Design review: an antibody Fv against a DUF86 domain-containing protein from Cellulomonas

The surface this binder covers is built mostly from helices, with a short loop running off one of them. Acidic side chains are spread across it, with hydrophobic patches, a few histidines and an occasional arginine in between. The target is a DUF86 domain-containing protein from Cellulomonas, and the binder is an antibody Fv, made of a VH and a VL chain. The structures and the outcomes below all come from computation; nothing here has been measured at the bench. Residues are numbered sequentially along each chain shown.

Target sequence: MTRTPVHHVEDALEHLGVVRSHLDHVPTQAGLALDAVCMRLSAAIESIGRLPGPMRDAVCSGKWDRARGLRNRLVHGYESVEPAEVLRALERELDPLERGLHDAATPS

Starting design: VH: QVQLRESGPGLVKPSQTLSLTCTVSGDSITTRGRQWNWIRQRPGRGLEWIGYIAASGRTKYNPSLRSRIAISLETAKNQLSLRLSSVSAADTAIYYCARGVSYYSPHHYYFYFDFWGQGTLVTVSS VL: DIQMTQSPSSLSASVGDRVTITCRASHNVRSRLNWYQQKPGKAPKLLIYAASSLQSGVPSRFSGSGSRTDFTLTISSLQPEDFAAYYCQQTFYYPWTFGQGTRLEIK

This is the structural model for those sequences.
Amino acid sequence: MTRTPVHHVEDALEHLGVVRSHLDHVPTQAGLALDAVCMRLSAAIESIGRLPGPMRDAVCSGKWDRARGLRNRLVHGYESVEPAEVLRALERELDPLERGLHDAATPS
Amino acid sequence: QVQLRESGPGLVKPSQTLSLTCTVSGDSITTRGRQWNWIRQRPGRGLEWIGYIAASGRTKYNPSLRSRIAISLETAKNQLSLRLSSVSAADTAIYYCARGVSYYSPHHYYFYFDFWGQGTLVTVSS
Amino acid sequence: DIQMTQSPSSLSASVGDRVTITCRASHNVRSRLNWYQQKPGKAPKLLIYAASSLQSGVPSRFSGSGSRTDFTLTISSLQPEDFAAYYCQQTFYYPWTFGQGTRLEIK
């Protein structure tokens, strides 16, 4: 069964909710907690990537190429990704992403 | 036993800044896994979530109020604060602070407010 | 913003009655639905989180059910202390939003 765009938005929000929960529970340092954050962030970006192009670009505020690049490094070159880079990206982008996803899910 | 108590002026003039504090006892505002929330209850409008601050200092605000809100921690006093700028009569409400907790299972997360302060009435009037 | 609509807005019931209150979300909120009780002049108190999980210290006559958009709070045998306002809250979309409330009054 083909998933609708709203299902991809909901899946991304689920993953980002777990990211937020981990950030609230654990220190921002490397280790198992950071691995879980990176895995969920990668999954959220993948779900966003399944959106139609105009919707995906709106959710990312025009920064889709940067999000896709980060996801690719998390999946294919994780050992070279600096923890501080991921945490700074989340400090700047988590709220805008959540807002963009919420707006994409709103029926108007 | 966790307790929260709001305090601040009960009367604020239009266009001024509303400032409230919430004193927490029985828990530390620096302990991870908590979000410290402000919620208000306006006459005839029910409950409205204002925003939270986590132990890290990270904030999340209701977009309808975001340009006017500042939530901060005062760790030395184990307090959180709310500043709401440029108030009008529409900001008259009972203001609550609440401890938010998150619980997660392998694939899911849940947020809820397990302890609330008693609330403090703020009236905006000339 | 996600609209949370409670039904009924108010009701009258007698001690011992079974009471149901419904909450409908405008969008799928998965199981991120909480129920709070608020007595006059008091702060809200958490009853149910995650749609159906009973908070510690809450009497077992309270139960929650539902998922996605349709949720129910049930009081199996109404007690005098249960006359209060009840609010649902979703926590899946930001901003977190509450239902308009249901006032339960003694008949």
């Amino acid at each position: 069964m083909t998933r609708t765009p709203v299902h991809h938005v909901e899946d991304a929000l689920e993953h980002l909710g777990v990211v937020r929960s981990h950030l609230d529970h654990v220190p921002t340092q490397a280790g198992l907690a950071l691995d879980a954050v990176c895995m969920r962030l990668s999954a959220a970006i993948e779900s966003i990537g399944r959106l139609p192009g105009p919707m995906r670009d709106a959710v990312c505020s025009g920064k889709w190429d940067r999000a896709r690049g980060l996801r690719n490094r998390l999946v294919h070159g994780y050992e070279s990704v600096e923890p501080a880079e991921v945490l700074r990206a989340l400090e700047r982008e988590l709220d805008p992403l959540e807002r963009g996803l919420h707006d994409a899910a709103t029926p108007s | 036993q966790v307790q929260l108590r709001e305090s601040g002026p009960g009367l604020v003039k239009p266009s001024q800044t509303l400032s409230l504090t919430c004193t927490v006892s029985g828990d530390s505002i620096t302990t991870r896994g908590r979000q410290w929330n402000w919620i208000r209850q306006r006459p005839g409008r029910g409950l409205e979530w204002i925003g939270y601050i986590a132990a890290s200092g990270r904030t999340k605000y209701n977009p309808s109020l975001r340009s006017r809100i500042a939530i901060s921690l005062e760790t030395a006093k184990n307090q959180l604060s709310l500043r709401l700028s440029s108030v009008s009569a529409a900001d008259t409400a009972i203001y609550y602070c609440a401890r938010g907790v998150s619980y997660y299972s392998p694939h899911h997360y849940y947020f809820y407010f397990d302890f609330w302060g008693q609330g403090t009435l703020v009236t905006v009037s000339s | 913003d996600i609209q949370m609509t409670q039904s009924p807005s108010s009701l009258s019931a007698s001690v011992g009655d079974r009471v149901t209150i419904t909450c409908r979300a405008s969008h799928n909120v998965r199981s991120r639905l909480n129920w709070y009780q608020q007595k006059p002049g008091k702060a809200p108190k958490l009853l149910i989180y995650a749609a159906s999980s009973l908070q510690s210290g809450v009497p077992s006559r309270f139960s929650g059910s539902g998922s996605r958009t349709d949720f129910t709070l049930t009081i199996s045998s109404l007690q005098p202390e249960d006359f209060a306002a009840y609010y649902c809250q979703q926590t899946f979309y930001y901003p977190w939003t509450f239902g308009q409330g249901t006032r339960l009054e003694i008949k």

In the starting model, VL faces the target helix carrying Glu10, Asp11, Leu13 and Glu14. VL Arg30 forms salt bridges with Asp11 and Glu14, VL Arg32 forms another with Glu14, and VL Phe92 rests against Glu10 and Leu13. VH covers the stretch from Gly17 to His25, and its CDR-H2 residues Arg58 and Lys60 pair with target acids: Arg58 with Asp24, Lys60 with Asp95 and Glu98. Each trial below is compared with the running best, which at first is this starting design.

Trial 1 makes one swap in CDR-H2, VH Arg58Ser. Benchmarked against the running best, the variant is predicted to rank lower for binding, so the start stays in place. Arg58 forms a salt bridge with target Asp24, although it also sits near the like-charged Arg20. Ser58 keeps only a slight contact with Arg20. The likely reason is the lost charge pairing, which seems to matter more than relief from Arg20.

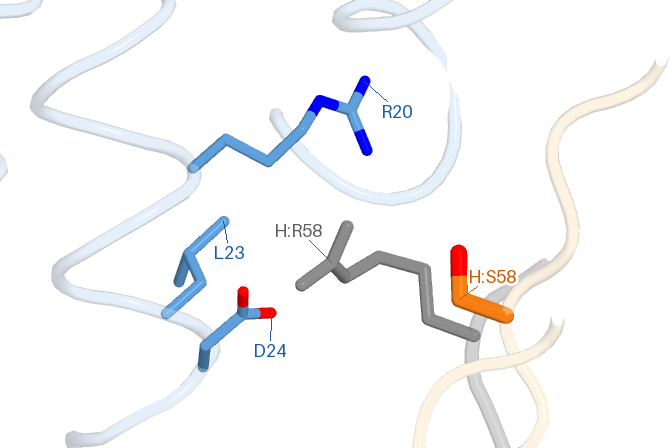
VH Arg58Ser near target Arg20, Leu23 and Asp24, with the old side chain in gray, the new one in orange and the target's residues in blue. Only one of the repeated predictions is pictured each time, with dashes for its possible hydrogen bonds; the description keeps to bonds found in a majority of the models.

Trial 2 pairs VH Tyr109Leu in CDR-H3 with VL Phe92Leu in CDR-L3. The change seems to hurt badly in the predictions, and the running best is kept. Tyr109 lies against target Glu14, Gly17 and Val18, while Phe92 covers Glu10 and Leu13. The variant has no reliable modelled placement, so its new contacts cannot be read. Losing two aromatic rings at once may explain the drop, but the pair does not show which loss counts more.

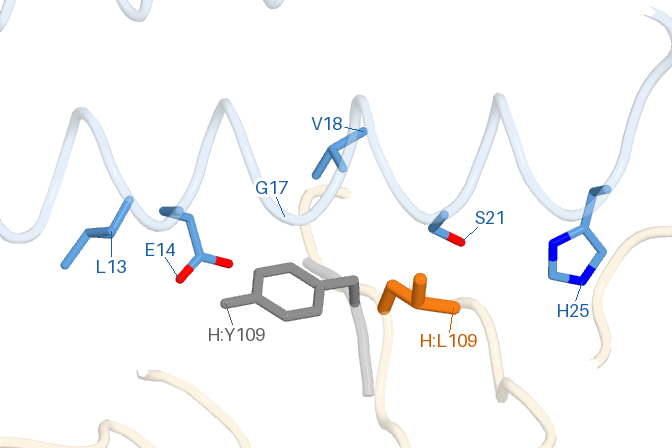
VH Tyr109Leu, laid onto the earlier design's pose, near target Leu13, Glu14, Gly17, Val18, Ser21 and His25.

Trial 3 combines VH Phe111His in CDR-H3 with VL Phe92Tyr in CDR-L3. When the two were modeled, the complex with the target was predicted to be strongly destabilized, and the running best does not move. Phe111 has only a marginal contact with target Asp24, whereas Phe92 is well seated on Glu10 and Leu13. Tyrosine keeps the ring and adds a hydroxyl, which may suit this partly greasy spot poorly. That is a tentative reading, since the histidine arrived with it and the variant's pose is unreliable.

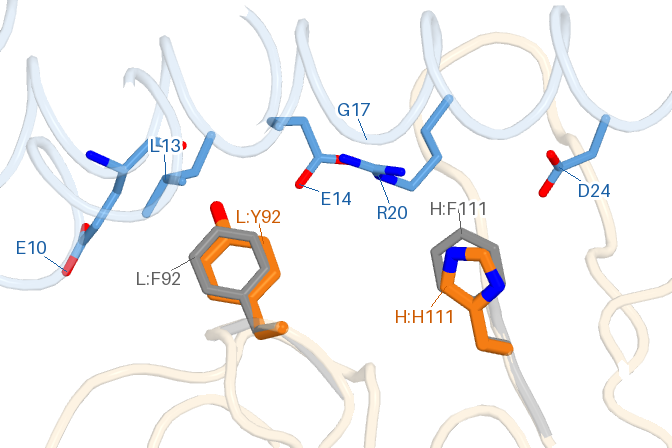
VH Phe111His and VL Phe92Tyr, laid onto the earlier design's pose, near target Glu10, Leu13, Glu14, Gly17, Arg20 and Asp24.

Trial 4 joins VH Gly33Ser in CDR-H1 to VL Tyr93Ser in CDR-L3. With both in the binder, the result is likely a much poorer binder than the running best, which is retained. Gly33 shares a backbone-to-backbone hydrogen bond with target Asp24, and Tyr93 spreads over Leu13, His102 and Ala105. Serine is far too small to cover that same area, which probably contributes. The share owed to Gly33Ser stays unknown, and the model gives no dependable view of either new residue.

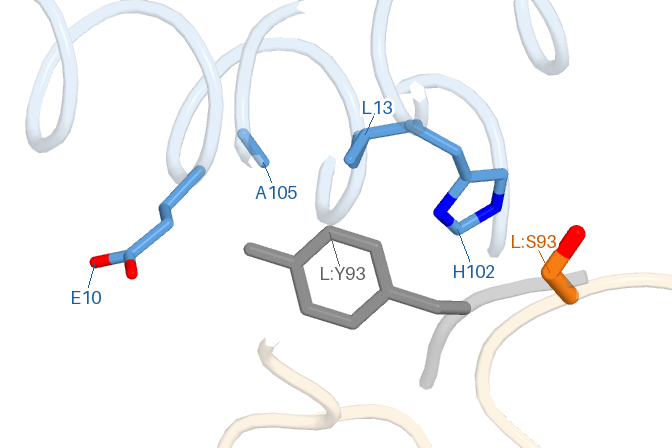
VL Tyr93Ser near target Glu10, Leu13, His102 and Ala105.

Trial 5 is a single swap in CDR-L1, VL Arg30Tyr. Benchmarked against the running best, this variant is predicted to rank far lower for binding, and the running best remains the start. Arg30 touches target Glu10 and forms salt bridges with Asp11 and Glu14. Tyrosine is neutral, so it cannot replace those charge pairs, and that is the probable cause. The variant's own pose is too uncertain to describe.

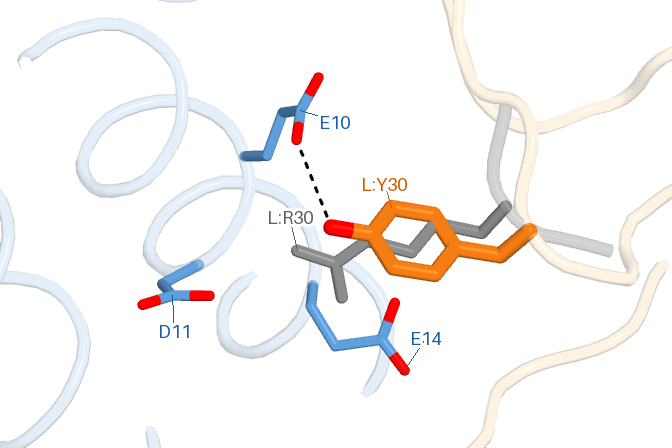
VL Arg30Tyr near target Glu10, Asp11 and Glu14.

Trial 6 stays in CDR-L1 with VL Asn28Arg. The change seems to help, by prediction, and it is carried forward as the new running best. Asn28 makes a hydrogen bond to target Glu10. Arg28 forms a salt bridge with Glu10 instead and adds a hydrogen bond to His7. A positive charge beside an acid is the simplest explanation. Other contacts shift too: VL Arg30 now also pairs with Glu10, and VH Tyr52 trades its hydrogen bond to Arg20 for one to Asp24, while VH Gly33 and Ser102 lose backbone hydrogen bonds.

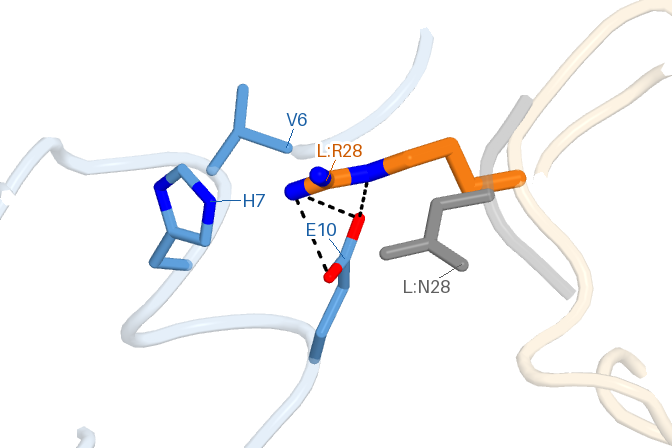
VL Asn28Arg near target Val6, His7 and Glu10.

Trial 7 pairs VH Tyr109Pro in CDR-H3 with VL Arg28Asn, which restores the starting residue at position 28. When this pair was modeled, the complex with the target was predicted to be destabilized, so the running best keeps Tyr109 and Arg28. Pro109 touches target Gly17 and Ser21 but no longer Glu14 or Val18. Asn28 still touches Glu10 without the salt bridge. VH Arg32 gains contacts with Leu23 and Val26, yet VH Tyr52 and Ala54 lose theirs with Asp24. Giving up the charge pair at Glu10 probably costs something, in line with trial 6; the proline's own effect is not isolated.

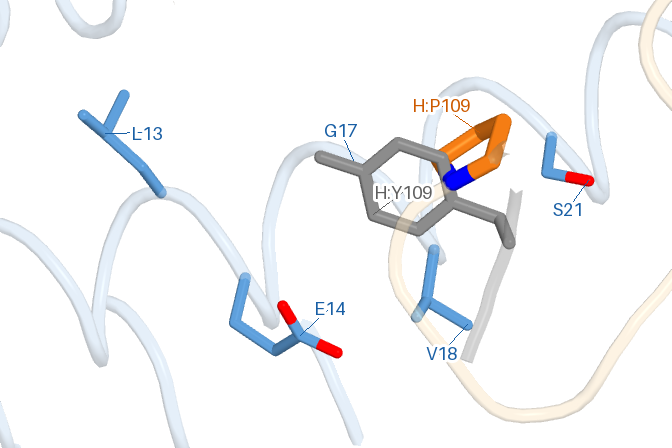
VH Tyr109Pro near target Leu13, Glu14, Gly17, Val18 and Ser21.

Trial 8 makes two swaps in CDR-H3, VH His108Pro + Phe111Tyr. With both in the binder, it is likely a better binder than the running best, and the pair is carried forward. His108 gives up its hydrogen bond to target Glu14, and Pro108 rests on Val18 instead. Position 111, which had no steady contact, now lightly meets Gly17 and Ser21 as tyrosine. A nonpolar proline suits a valine, which may be part of the gain, but the two swaps cannot be credited separately.

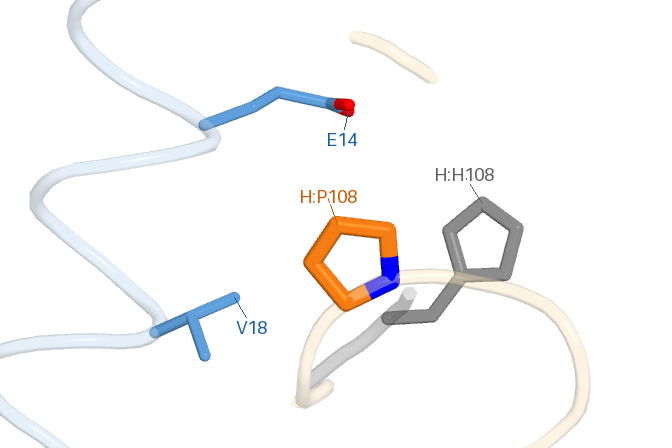
VH His108Pro near target Glu14 and Val18.

Trial 9 combines VH Ala54Ile in CDR-H2 with VL Arg30Leu in CDR-L1. Benchmarked against the running best, the variant is predicted to rank far lower for binding, and nothing is carried forward. Ala54 sits against target Asp24. Arg30 now forms salt bridges with Glu10, Asp11 and Glu14, despite having the like-charged Arg3 nearby. Leucine has no charge to offer those three acids, a likely part of the loss that also fits Arg30Tyr. What isoleucine does at position 54 cannot be told apart, and the pose is not trustworthy.

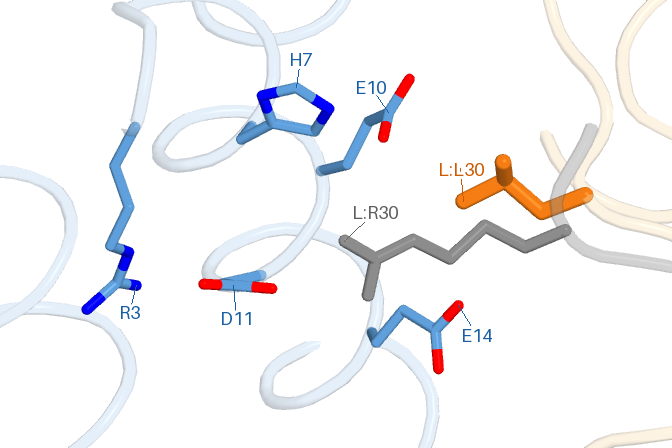
VL Arg30Leu near target Arg3, His7, Glu10, Asp11 and Glu14.

Trial 10 revisits CDR-H3 with VH Tyr111Trp. The change seems to hurt, by prediction, so Tyr111 stays in the running best. Trp111 leaves target Gly17 and Ser21 and settles on His25. VH Gly33 and Gln35 gain hydrogen bonds with Asp24, but Tyr52 and Ser56 lose theirs. These gains and losses roughly offset each other, so the contacts do not clearly explain the result; the larger ring may simply disturb the neighboring loops.

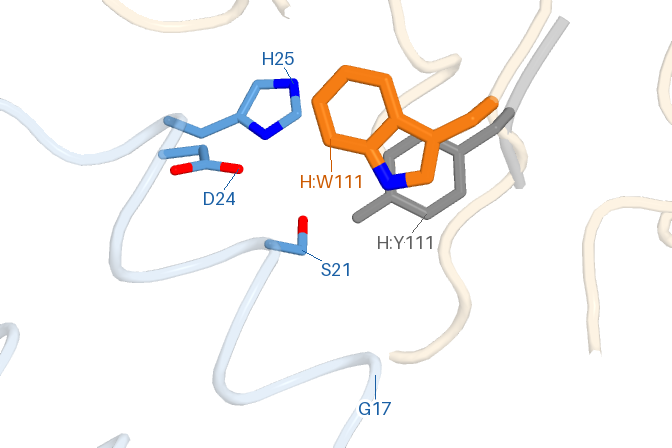
VH Tyr111Trp near target Gly17, Ser21, Asp24 and His25.

Trial 11 tests VL Phe92Leu by itself. When this swap was modeled, the complex with the target was predicted to be strongly destabilized, and Phe92 is kept. In the running best, Phe92 lies across target Glu10, Leu13 and Glu14. Leu92 keeps just a faint contact with Glu14. The smaller, non-aromatic side chain probably leaves this patch poorly covered, and here no second swap shares the blame.

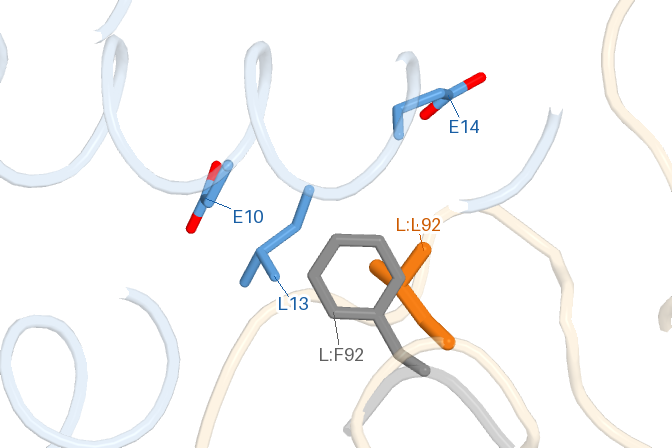
VL Phe92Leu near target Glu10, Leu13 and Glu14.

Trial 12 joins VH Ser56Gly in CDR-H2 to VL Phe92Tyr in CDR-L3. With both in the binder, it is likely a much poorer binder than the running best, which stands unchanged. The side chain of Ser56 makes a hydrogen bond to the backbone of target Asp24, and glycine has no side chain to make it. Phe92 again covers Glu10, Leu13 and Glu14. Either swap could be responsible, and without a reliable pose the model does not settle it.

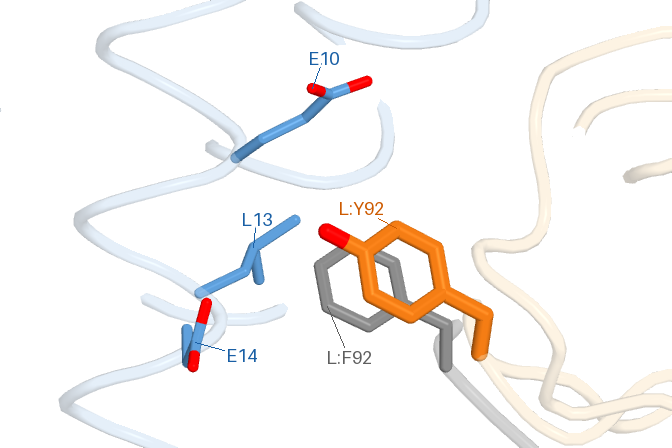
VL Phe92Tyr near target Glu10, Leu13 and Glu14.

Trial 13 pairs VH Ala55Asn in CDR-H2 with VH Tyr109His in CDR-H3. Benchmarked against the running best, the variant is predicted to rank higher for binding, and both swaps are carried forward. Ala55 has only a slight contact with target Asp24, while Asn55 forms hydrogen bonds with His25, including one to its backbone. Position 109 moves from Ser21 to Gly17 and Val18. Asparagine's polar side chain can form hydrogen bonds that alanine's cannot, a plausible source of some of the gain, though histidine's share is unknown.

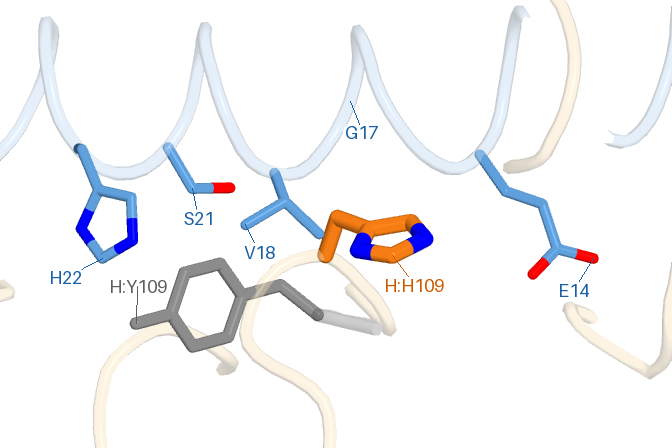
VH Tyr109His near target Glu14, Gly17, Val18, Ser21 and His22.

Trial 14 is a single swap in CDR-H2, VH Ser56Asp. The change seems to hurt badly, by prediction, and Ser56 is kept. Ser56 bonds to target Asp24 through its backbone and also reaches the backbone of Asp24 with its side chain. Aspartate brings a negative charge next to another one, so repulsion is the likely problem. The variant has no dependable pose to confirm this.

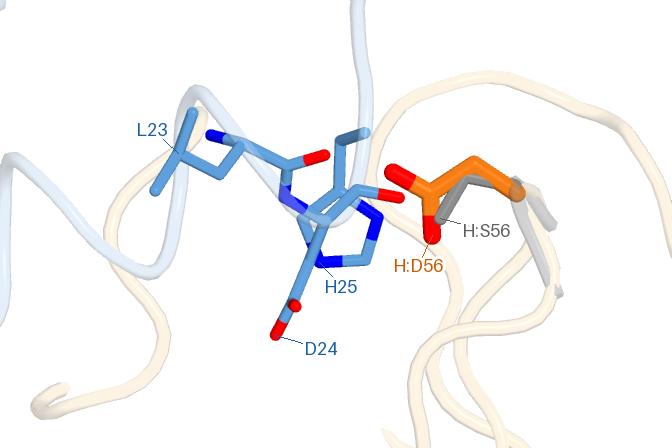
VH Ser56Asp, laid onto the earlier design's pose, near target Leu23, Asp24 and His25.

The overall best is therefore the design from trial 13. It carries VL Asn28Arg and VH Ala55Asn, His108Pro, Tyr109His and Phe111Tyr, and it is predicted to bind far better than the start, with a confidently modelled interface.

Final design: VH: QVQLRESGPGLVKPSQTLSLTCTVSGDSITTRGRQWNWIRQRPGRGLEWIGYIANSGRTKYNPSLRSRIAISLETAKNQLSLRLSSVSAADTAIYYCARGVSYYSPHPHYYYFDFWGQGTLVTVSS VL: DIQMTQSPSSLSASVGDRVTITCRASHRVRSRLNWYQQKPGKAPKLLIYAASSLQSGVPSRFSGSGSRTDFTLTISSLQPEDFAAYYCQQTFYYPWTFGQGTRLEIK

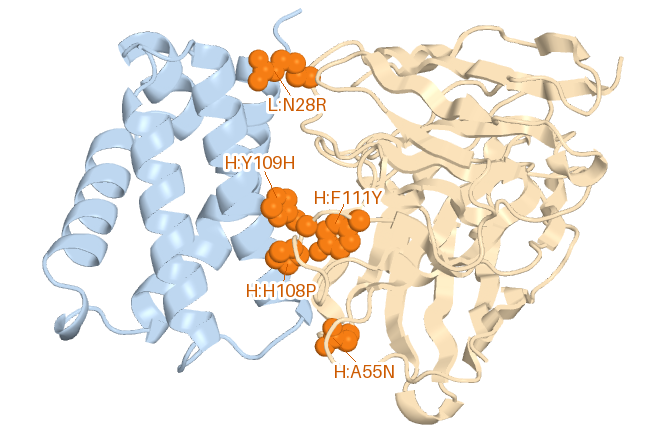
The whole final complex, with the target in pale blue, the binder in pale orange and the side chains that differ from the start as orange spheres.

What this target wants, as far as the predictions go, is positive charge over its acids and a well-fitted aromatic beside them. On VL, they favor arginine at 28 and 30, facing Glu10, Asp11 and Glu14. Neutral residues at 30 fare far worse, once alone and once in a pair. VL 92 favors phenylalanine: leucine fails on its own, and tyrosine appears only in pairs that fail. VL Tyr93 covers Leu13, His102 and Ala105 and looks worth keeping, though its only swap came with another.

On VH, the predictions favor arginine at 58, opposite Asp24, and a small, uncharged serine at 56. Avoid an acid at 56; glycine there is doubtful but was never tried alone. Asparagine at 55, which reaches His25, and histidine at 109, on Gly17 and Val18, arrived together, so their merits are shared. So are those of proline at 108 and tyrosine at 111, although tryptophan at 111 is disfavored on its own. VL Arg32 and VH Lys60 also pair with target acids in the final model; neither was varied, so keeping them is a cautious choice, not a tested one.